# Nanobody variants against a DUF4398 domain-containing protein

Target, a DUF4398 domain-containing protein: MRKLLIFSLFIALMAGCSSTPEEPVPVVNEQAEREQELNEQLQTAIGFANKGHYYVAEDQLKVIANEPRNKTSLRQQALTQLTLLYLNKDNPRANTARATRSLDQLNVLNNGRSGDNTAIFTALGYALEARISLEEAQRKVEESARTQQVLMQEINALQIALDKLRQLSLQ

Starting nanobody binder, numbered sequentially along its chain: QLQLVESGGGLVQAGGSLRLSCTASGSTGLMGWFRQGPGKEREFVAYIRWPSGRTYYADSVKGRFTISRDNAKNTLYLQMNSLKSEDTAVYYCAAAREAFNPLLVWGKGTRVTVSS

Predicted complex (target, then binder):
């Protein structure tokens, strides 16, 4: 097994040095090699995300997602991972605005079609919607608490002023 | 039971302008326009996310087309300027049934023909 792999690698390298007539490079073979490289780049980016290297993962995923020459399914996978990255609470760059842009781009690229990944895209939508609703609710709670504090300060100030007026009237 | 009704299509000279409208029968968060030219696959044109107002355009229409929404009338617009013969297509209004649903509801389309 190891001997066969090593032998195969040496044969491939020596065949690359051969001066035999070159076969026409078929477009299909070149495309297959590029697709393999891009799939490896995608898995590498996912690996960085899983290890907590969020900035590197984000940069690599954007390169794949934003290249219009890349296969639609590959761009969709990159956008799926970007959306997950922006929903990951441990990622310092996570926020719902970035997740929304990434998911909108994913769904536009999906072109409204049903497919093998429709359940995943739907689940991302539910997760993002829940996160947005939670953030809105938290904001409303914070606003209410701040308003309550201002009103308590006003009540206290009025009570002090009324006490002072009462004291002056007893003179 | 979201329904979308497009209008505003027609024949226009190259370099001209046209405004498409789409009225939705219910509430939507994401609305957009797609088009399908003769013998071509359906392609994305533009979308708008409500209430943020964020828009996105296909590269082929940037600077020439403007998407907008009148939330009070529940109506989506596509202003098409500097029209080219390659813009000839059936234009479809599309909307997500839910805020982020990947499956879209489609209108029946309105035909735009750009003559040279």
């Amino acid at each position: 097994m190891r001997k066969l792999l090593i032998f195969s690698l040496f044969i491939a390298l020596m065949a690359g040095c051969s001066s035999t007539p070159e076969e026409p490079v078929p477009v299909v073979n070149e495309q297959a090699e590029r697709e393999q490289e891009l799939n490896e780049q995608l898995q590498t980016a996912i690996g960085f995300a899983n290890k907590g290297h969020y900035y590197v993962a984000e940069d690599q995923l954007k390169v794949i997602a934003n290249e219009p020459r890349n296969k639609t399914s590959l761009r969709q996978q990159a956008l799926t991972q970007l959306t997950l990255l922006y929903l990951n609470k441990d990622n310092p760059r996570a926020n719902t605005a970035r997740a929304t842009r990434s998911l909108d781009q994913l769904n536009v690229l999906n072109n409204g079609r049903s497919g093998d990944n429709t359940a995943i895209f739907t689940a991302l939508g539910y997760a993002l919607e829940a996160r947005i609703s939670l953030e809105e609710a938290q904001r409303k709670v914070e606003e209410s608490a701040r308003t309550q504090q201002v009103l308590m300060q006003e009540i206290n100030a009025l009570q002090i002023a009324l006490d002072k007026l009462r004291q002056l009237s007893l003179q | 039971q979201l329904q979308l009704v497009e209008s505003g299509g027609g024949l226009v000279q190259a370099g001209g302008s046209l405004r498409l409208s789409c009225t939705a029968s219910g509430s939507t968060g994401l609305m957009g326009w797609f088009r399908q030219g003769p013998g071509k696959e359906r392609e994305f044109v533009a979308y708008i996310r409500w209430p943020s107002g964020r828009t996105y355009y296909a590269d082929s229409v940037k600077g020439r087309f403007t998407i907008s929404r009148d939330n009070a009338k529940n109506t989506l617009y596509l202003q098409m300027n500097s029209l080219k013969s390659e813009d000839t297509a059936v234009y479809y209004c599309a909307a997500a049934r839910e805020a982020f649903n990947p499956l879209l509801v489609w209108g029946k389309g309105t035909r735009v023909t750009v003559s040279s």

All structures and outcomes here are model predictions, untested by experiment.

## Round 1: Arg54→Lys

Problem: How does Arg54→Lys fare against the baseline, the starting design?

Solution: It is predicted to fare worse. Binder Arg54, in the CDR2 loop, sits near the similarly charged target Arg101. Lysine keeps that charge, and the variant cannot be placed reliably, so contacts do not explain the decline. The baseline stays.

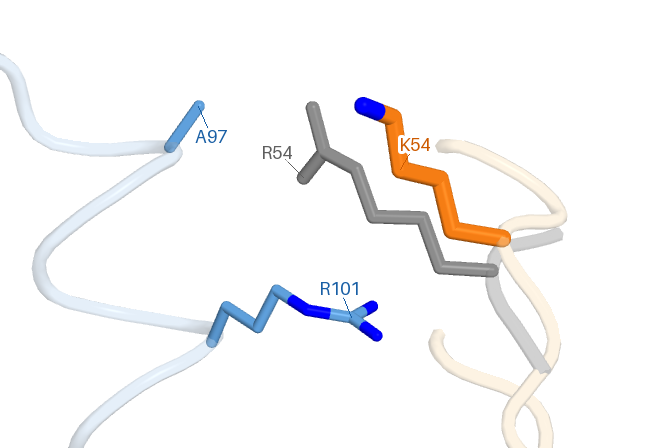
Arg54→Lys, with the old side chain gray, the new one orange, and target Ala97 and Arg101 blue. The close-ups each come from a single predicted structure, whose polar contacts are dashed; only those that persist from model to model count as bonds in the text.

## Round 2: Arg49→Asn

Problem: For binding, is Arg49→Asn an upgrade or a downgrade?

Solution: A large predicted downgrade. Binder Arg49, also in CDR2, forms a salt bridge with target Asp104. The variant has no dependable binding geometry, plausibly because short, neutral asparagine cannot make that bridge. Arginine is kept.

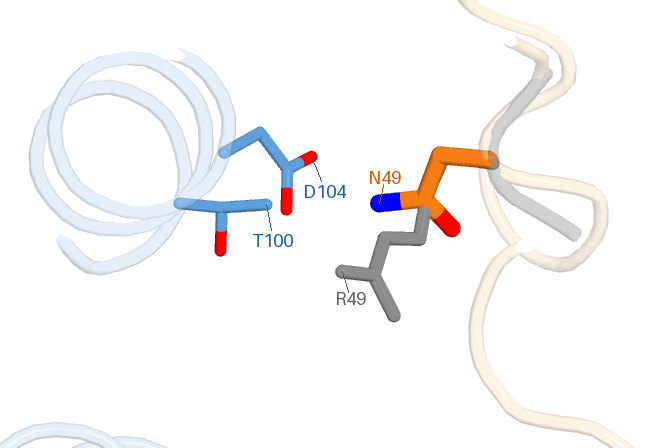
Arg49→Asn, overlaid on the baseline's pose, with target Thr100 and Asp104.

## Round 3: Pro102→Phe and Leu104→Ser

Problem: Would adopting Pro102→Phe with Leu104→Ser improve on the baseline?

Solution: No, a major setback is predicted. In the binder's CDR3 loop, Pro102 rests against target Phe121 and Thr122, while Leu104 meets target Gly112. The variant's placement is uncertain, and this round cannot divide the blame. Neither mutation is kept.

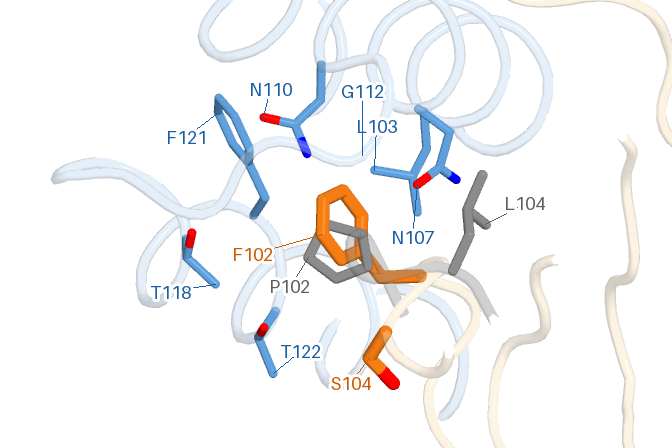
Pro102→Phe and Leu104→Ser, with target residues including Gly112, Phe121 and Thr122.

## Round 4: Leu103→Asn

Problem: Is Leu103→Asn a good or bad idea for binding?

Solution: A bad idea; predicted binding drops sharply. Binder Leu103 lies against target Ser114 and Thr118. Asparagine is similar in size but polar, and yields no convincing complex, suggesting that nonpolar character matters here. Leucine stays.

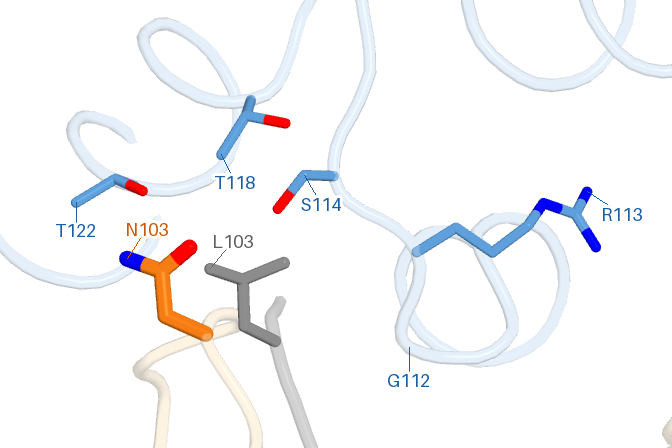
Leu103→Asn, with target residues including Ser114 and Thr118.

## Round 5: Pro102→Phe

Problem: Does Pro102→Phe alone undermine what the baseline does well?

Solution: Yes, severely, according to the model. Binder Pro102 fits against Phe121 and Thr122 on a target helix, and phenylalanine alone suffices to leave the docking uncertain. Added bulk or lost loop rigidity could be responsible. Proline remains.

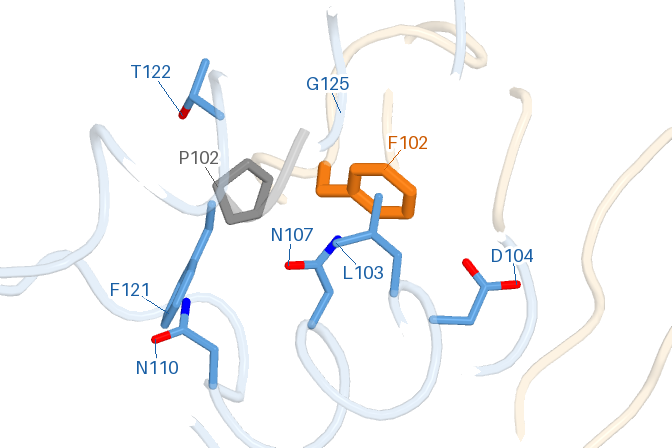
Pro102→Phe, overlaid on the baseline's pose, with target residues including Phe121 and Thr122.

## Round 6: Arg49→Lys

Problem: How does Arg49→Lys compare with the baseline?

Solution: It is predicted to fare far worse. Lysine preserves the charge that binder Arg49 offers target Asp104, yet no trustworthy arrangement emerges. The salt bridge may need arginine's reach and its flat, hydrogen-bonding guanidinium group. The baseline stands.

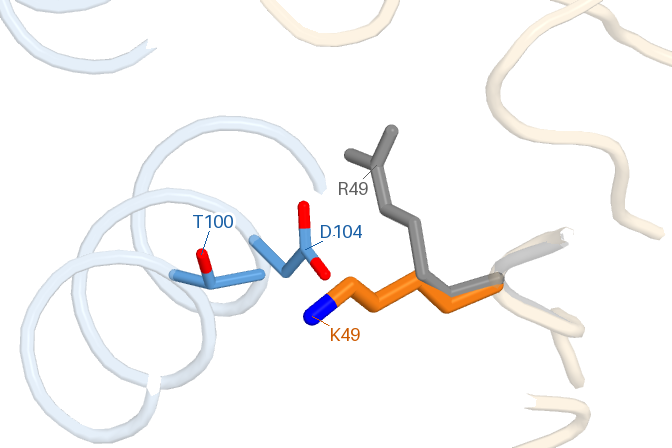
Arg49→Lys, overlaid on the baseline's pose, with target Thr100 and Asp104.

## Round 7: Tyr47→Arg

Problem: Is Tyr47→Arg an upgrade or a downgrade?

Solution: A steep computed downgrade. Binder Tyr47, just before CDR2, leans on target Asp104 and Val108. Arginine could in principle pair with the aspartate, but the model cannot position the variant reliably. Another positive charge near binder Arg49 may be unfavorable. The mutation is dropped.

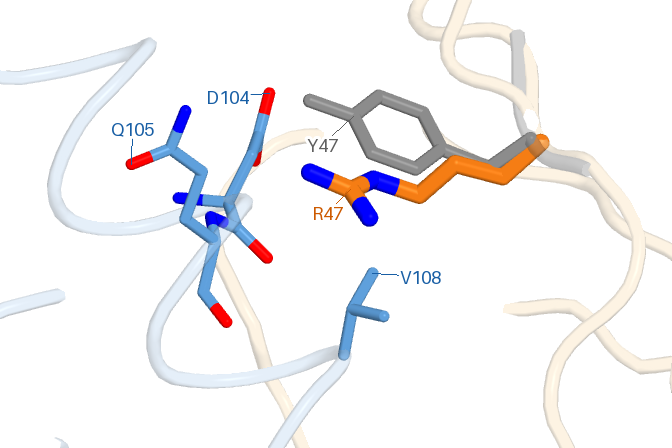
Tyr47→Arg, overlaid on the baseline's pose, with target Asp104, Gln105 and Val108.

## Round 8: Asn101→Gly

Problem: Would swapping the baseline for the Asn101→Gly variant improve the binder?

Solution: Yes, a large improvement is predicted. Binder Asn101 only grazes target Asn107, whereas glycine makes a backbone hydrogen bond to it. Glycine's flexibility may let CDR3 settle more comfortably.

Binder Leu30, Glu98 and Trp106 gain contacts with target Asp104, Tyr126 and Gly112, respectively. Meanwhile, binder Phe100 loses contact with target Leu103, and binder Leu103 with target Ser114 and Thr118. This variant becomes the baseline.

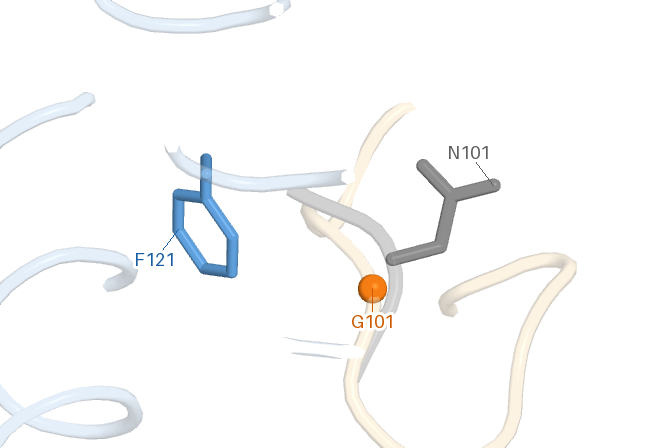
Asn101→Gly, with target Phe121.

## Round 9: Phe100→Thr

Problem: Phe100→Thr: good idea or bad idea?

Solution: Bad idea; expected binding falls steeply. Binder Phe100 nestles among target Thr100, Gly125, Leu128, Glu129 and Ile132. Threonine is probably too small to cover this helical patch, and the variant's position is unresolved. Phenylalanine stays.

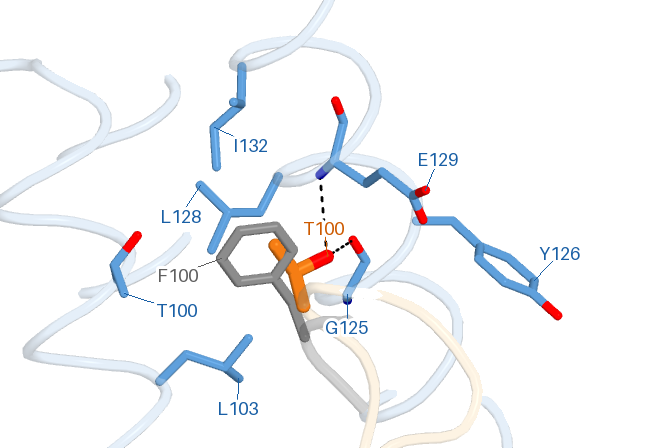
Phe100→Thr, with target residues including Gly125, Leu128 and Ile132.

## Round 10: Leu104→Asp

Problem: Does Leu104→Asp undermine the baseline's strengths?

Solution: No, it is predicted to build on them. Binder Leu104 now only brushes target Gly112, Arg113, Ser114 and Thr118, and aspartate makes no lasting contact. Binder Tyr47 gains a hydrogen bond to target Asp104, while binder Leu30, Arg49 and Glu98 lose their packing against target Asp104, Thr100 and Tyr126, respectively. These shifts do not clearly explain the gain. The mutation joins the baseline.

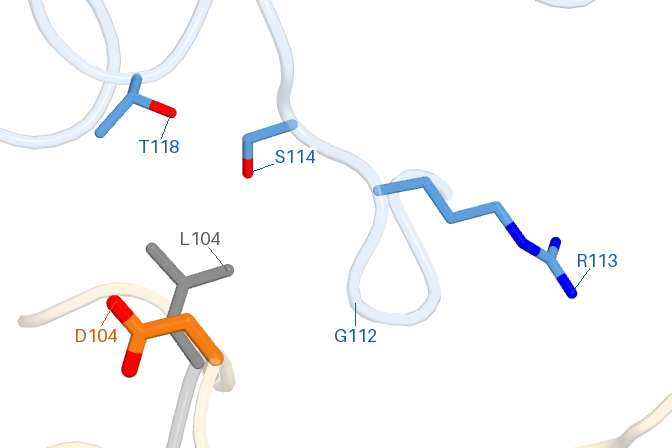
Leu104→Asp, with target Gly112, Arg113, Ser114 and Thr118.

## Round 11: Phe100→Tyr and Gly101→Arg

Problem: How does Phe100→Tyr with Gly101→Arg fare against the baseline?

Solution: About equally, in the model. Binder Tyr100 keeps phenylalanine's contacts and adds target Leu103. Binder Arg101 retains the backbone bond to target Asn107, lies against target Tyr126 and forms a salt bridge with target Glu129. Losing glycine's flexibility may offset these additions, though neither mutation is tried alone. The baseline is unchanged.

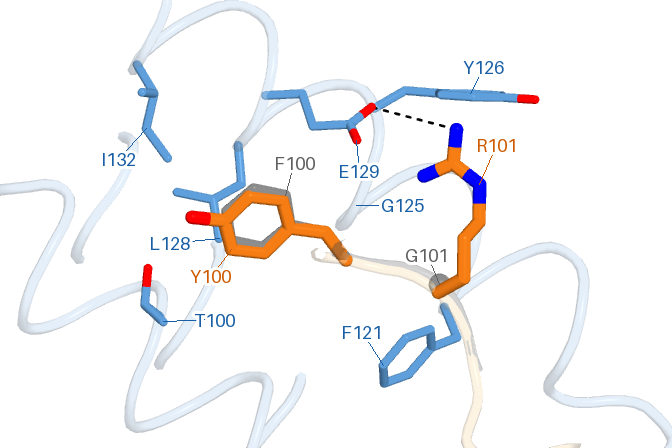
Phe100→Tyr and Gly101→Arg, with target residues including Tyr126, Leu128 and Glu129.

## Round 12: Gly101→Trp

Problem: Is Gly101→Trp an upgrade or a downgrade for binding?

Solution: A predicted downgrade. Tryptophan keeps the backbone bond to target Asn107 and adds contacts with target Thr122 and Tyr126. Elsewhere, binder Phe100 gains a backbone bond to target Asn107 as binder Leu103 loses one. Target Asp104 gains contact with binder Leu30 but loses its hydrogen bond with binder Tyr47, and binder Arg54 nears the positive target Arg101. Accommodating the bulky ring may cost more than it returns. Glycine stays.

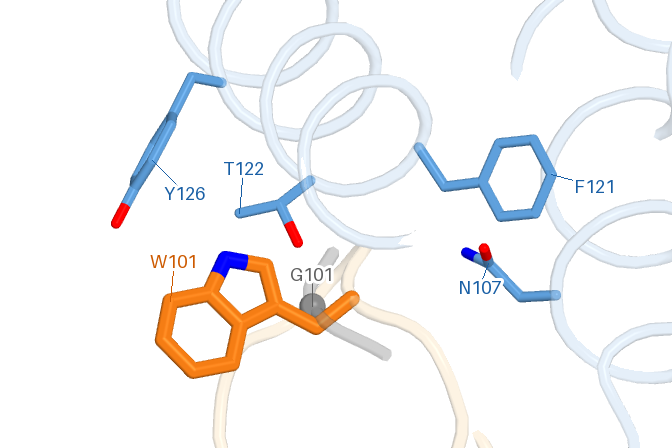
Gly101→Trp, with target Asn107, Phe121, Thr122 and Tyr126.

## Round 13: Leu103→His

Problem: Would switching to Leu103→His improve on the baseline?

Solution: No, the model indicates a severe setback. Binder Leu103 now touches target Asn107 and bonds to it through the backbone. Histidine, like asparagine earlier, gives no well-defined complex, again suggesting a preference for a nonpolar side chain. Leucine is retained.

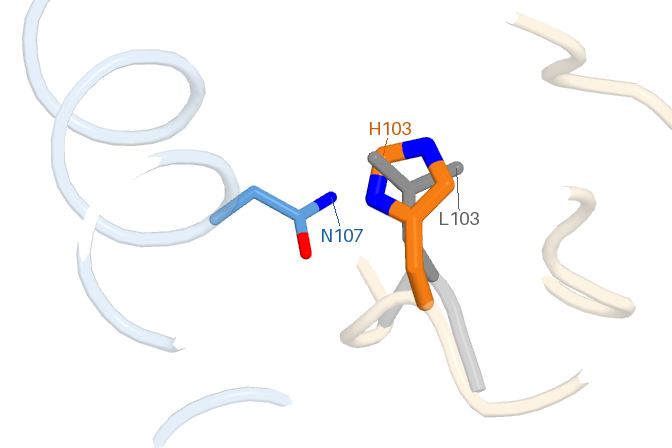
Leu103→His, overlaid on the baseline's pose, with target Asn107.

## Round 14: Pro102→Ser

Problem: Is Pro102→Ser a good or bad idea?

Solution: A bad one; computed binding drops greatly. Binder Pro102 sits against target Phe121, whereas the serine variant cannot be docked with confidence. Since both small and large replacements fare badly, proline's ring probably helps shape the loop. The baseline holds.

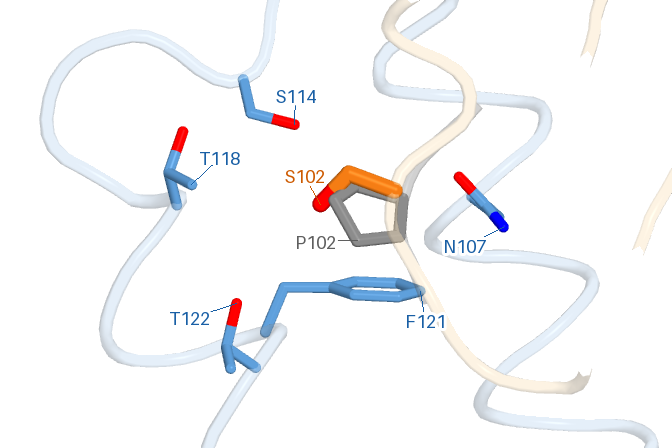
Pro102→Ser, overlaid on the baseline's pose, with target residues including Phe121 and Thr122.

## Round 15: Tyr47→Ala and Glu98→Met

Problem: Do Tyr47→Ala and Glu98→Met undermine what the baseline does well?

Solution: No, together they are predicted to build on it. Binder Glu98 sits near the likewise negative target Glu129; methionine removes that pairing and lies across target Thr122, Gly125 and Tyr126. Binder Ala47 gives up tyrosine's hydrogen bond and packing with target Asp104, and only skims target Val108.

Binder Leu30 regains target Asp104, and binder Arg54 meets target Arg101 despite their like charges. Binder Arg42 moves away from target Arg113, binder Pro102 loses target Phe121, and binder Leu103 loses its bond to target Asn107. Trading repulsion for nonpolar packing plausibly helps, but neither mutation can be credited alone. Both enter the baseline.

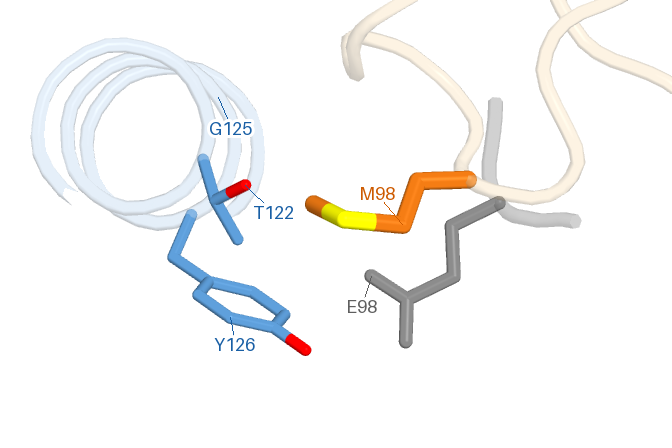
Glu98→Met, with target Thr122, Gly125 and Tyr126.

## Round 16: Ala99→Gly

Problem: How does Ala99→Gly fare compared with the baseline?

Solution: It is predicted to fare about equally. Binder Ala99 scarcely reaches target Glu129, and glycine has no persistent contact, suggesting that the methyl group matters little. Binder Phe100 gains a backbone bond to target Asn107 and binder Pro102 regains target Phe121, without clear benefit. Alanine stays.

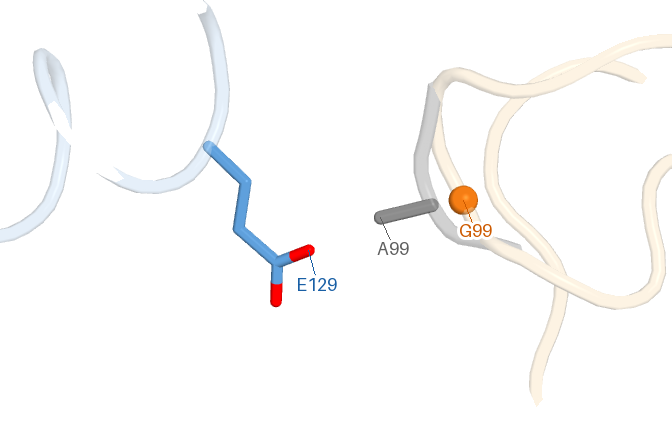
Ala99→Gly, with target Glu129.

## What this target wants from a binder

The best design carries Tyr47→Ala, Glu98→Met, Asn101→Gly and Leu104→Asp. It is predicted to be far better than the start, and its interface is modelled with confidence.

Its sequence: QLQLVESGGGLVQAGGSLRLSCTASGSTGLMGWFRQGPGKEREFVAAIRWPSGRTYYADSVKGRFTISRDNAKNTLYLQMNSLKSEDTAVYYCAAARMAFGPLDVWGKGTRVTVSS

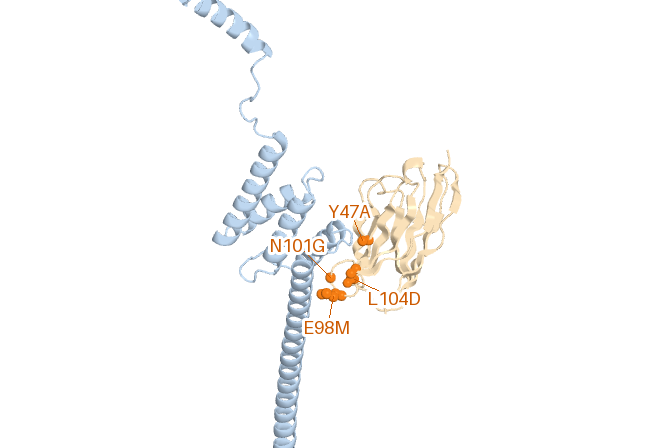
The whole final complex, with the target pale blue, the binder pale orange and side chains that differ from the start as orange spheres.

Along one target helix, the predictions favor binder Arg49 paired with target Asp104, supported by binder Leu30 and Tyr56, with binder Phe44 against target Val108. Binder Phe34, Arg42 and Trp106 hold the adjoining target loop at Asn111.

Across the target's helical surface from Thr122 to Ile132, they favor an aromatic ring at binder position 100 and nonpolar Met98, the latter tried only alongside Ala47. Elsewhere in the binder's CDR3, they favor Gly101 bonded through its backbone to target Asn107, and aspartate over leucine at position 104. Binder Pro102 and Leu103 are worth preserving, perhaps for loop shape, although neither makes a prominent contact in the final model.

The predictions argue against lysine or asparagine at binder position 49, arginine at 47, lysine at 54, threonine at 100, asparagine or tryptophan at 101, phenylalanine or serine at 102, and polar replacements at 103.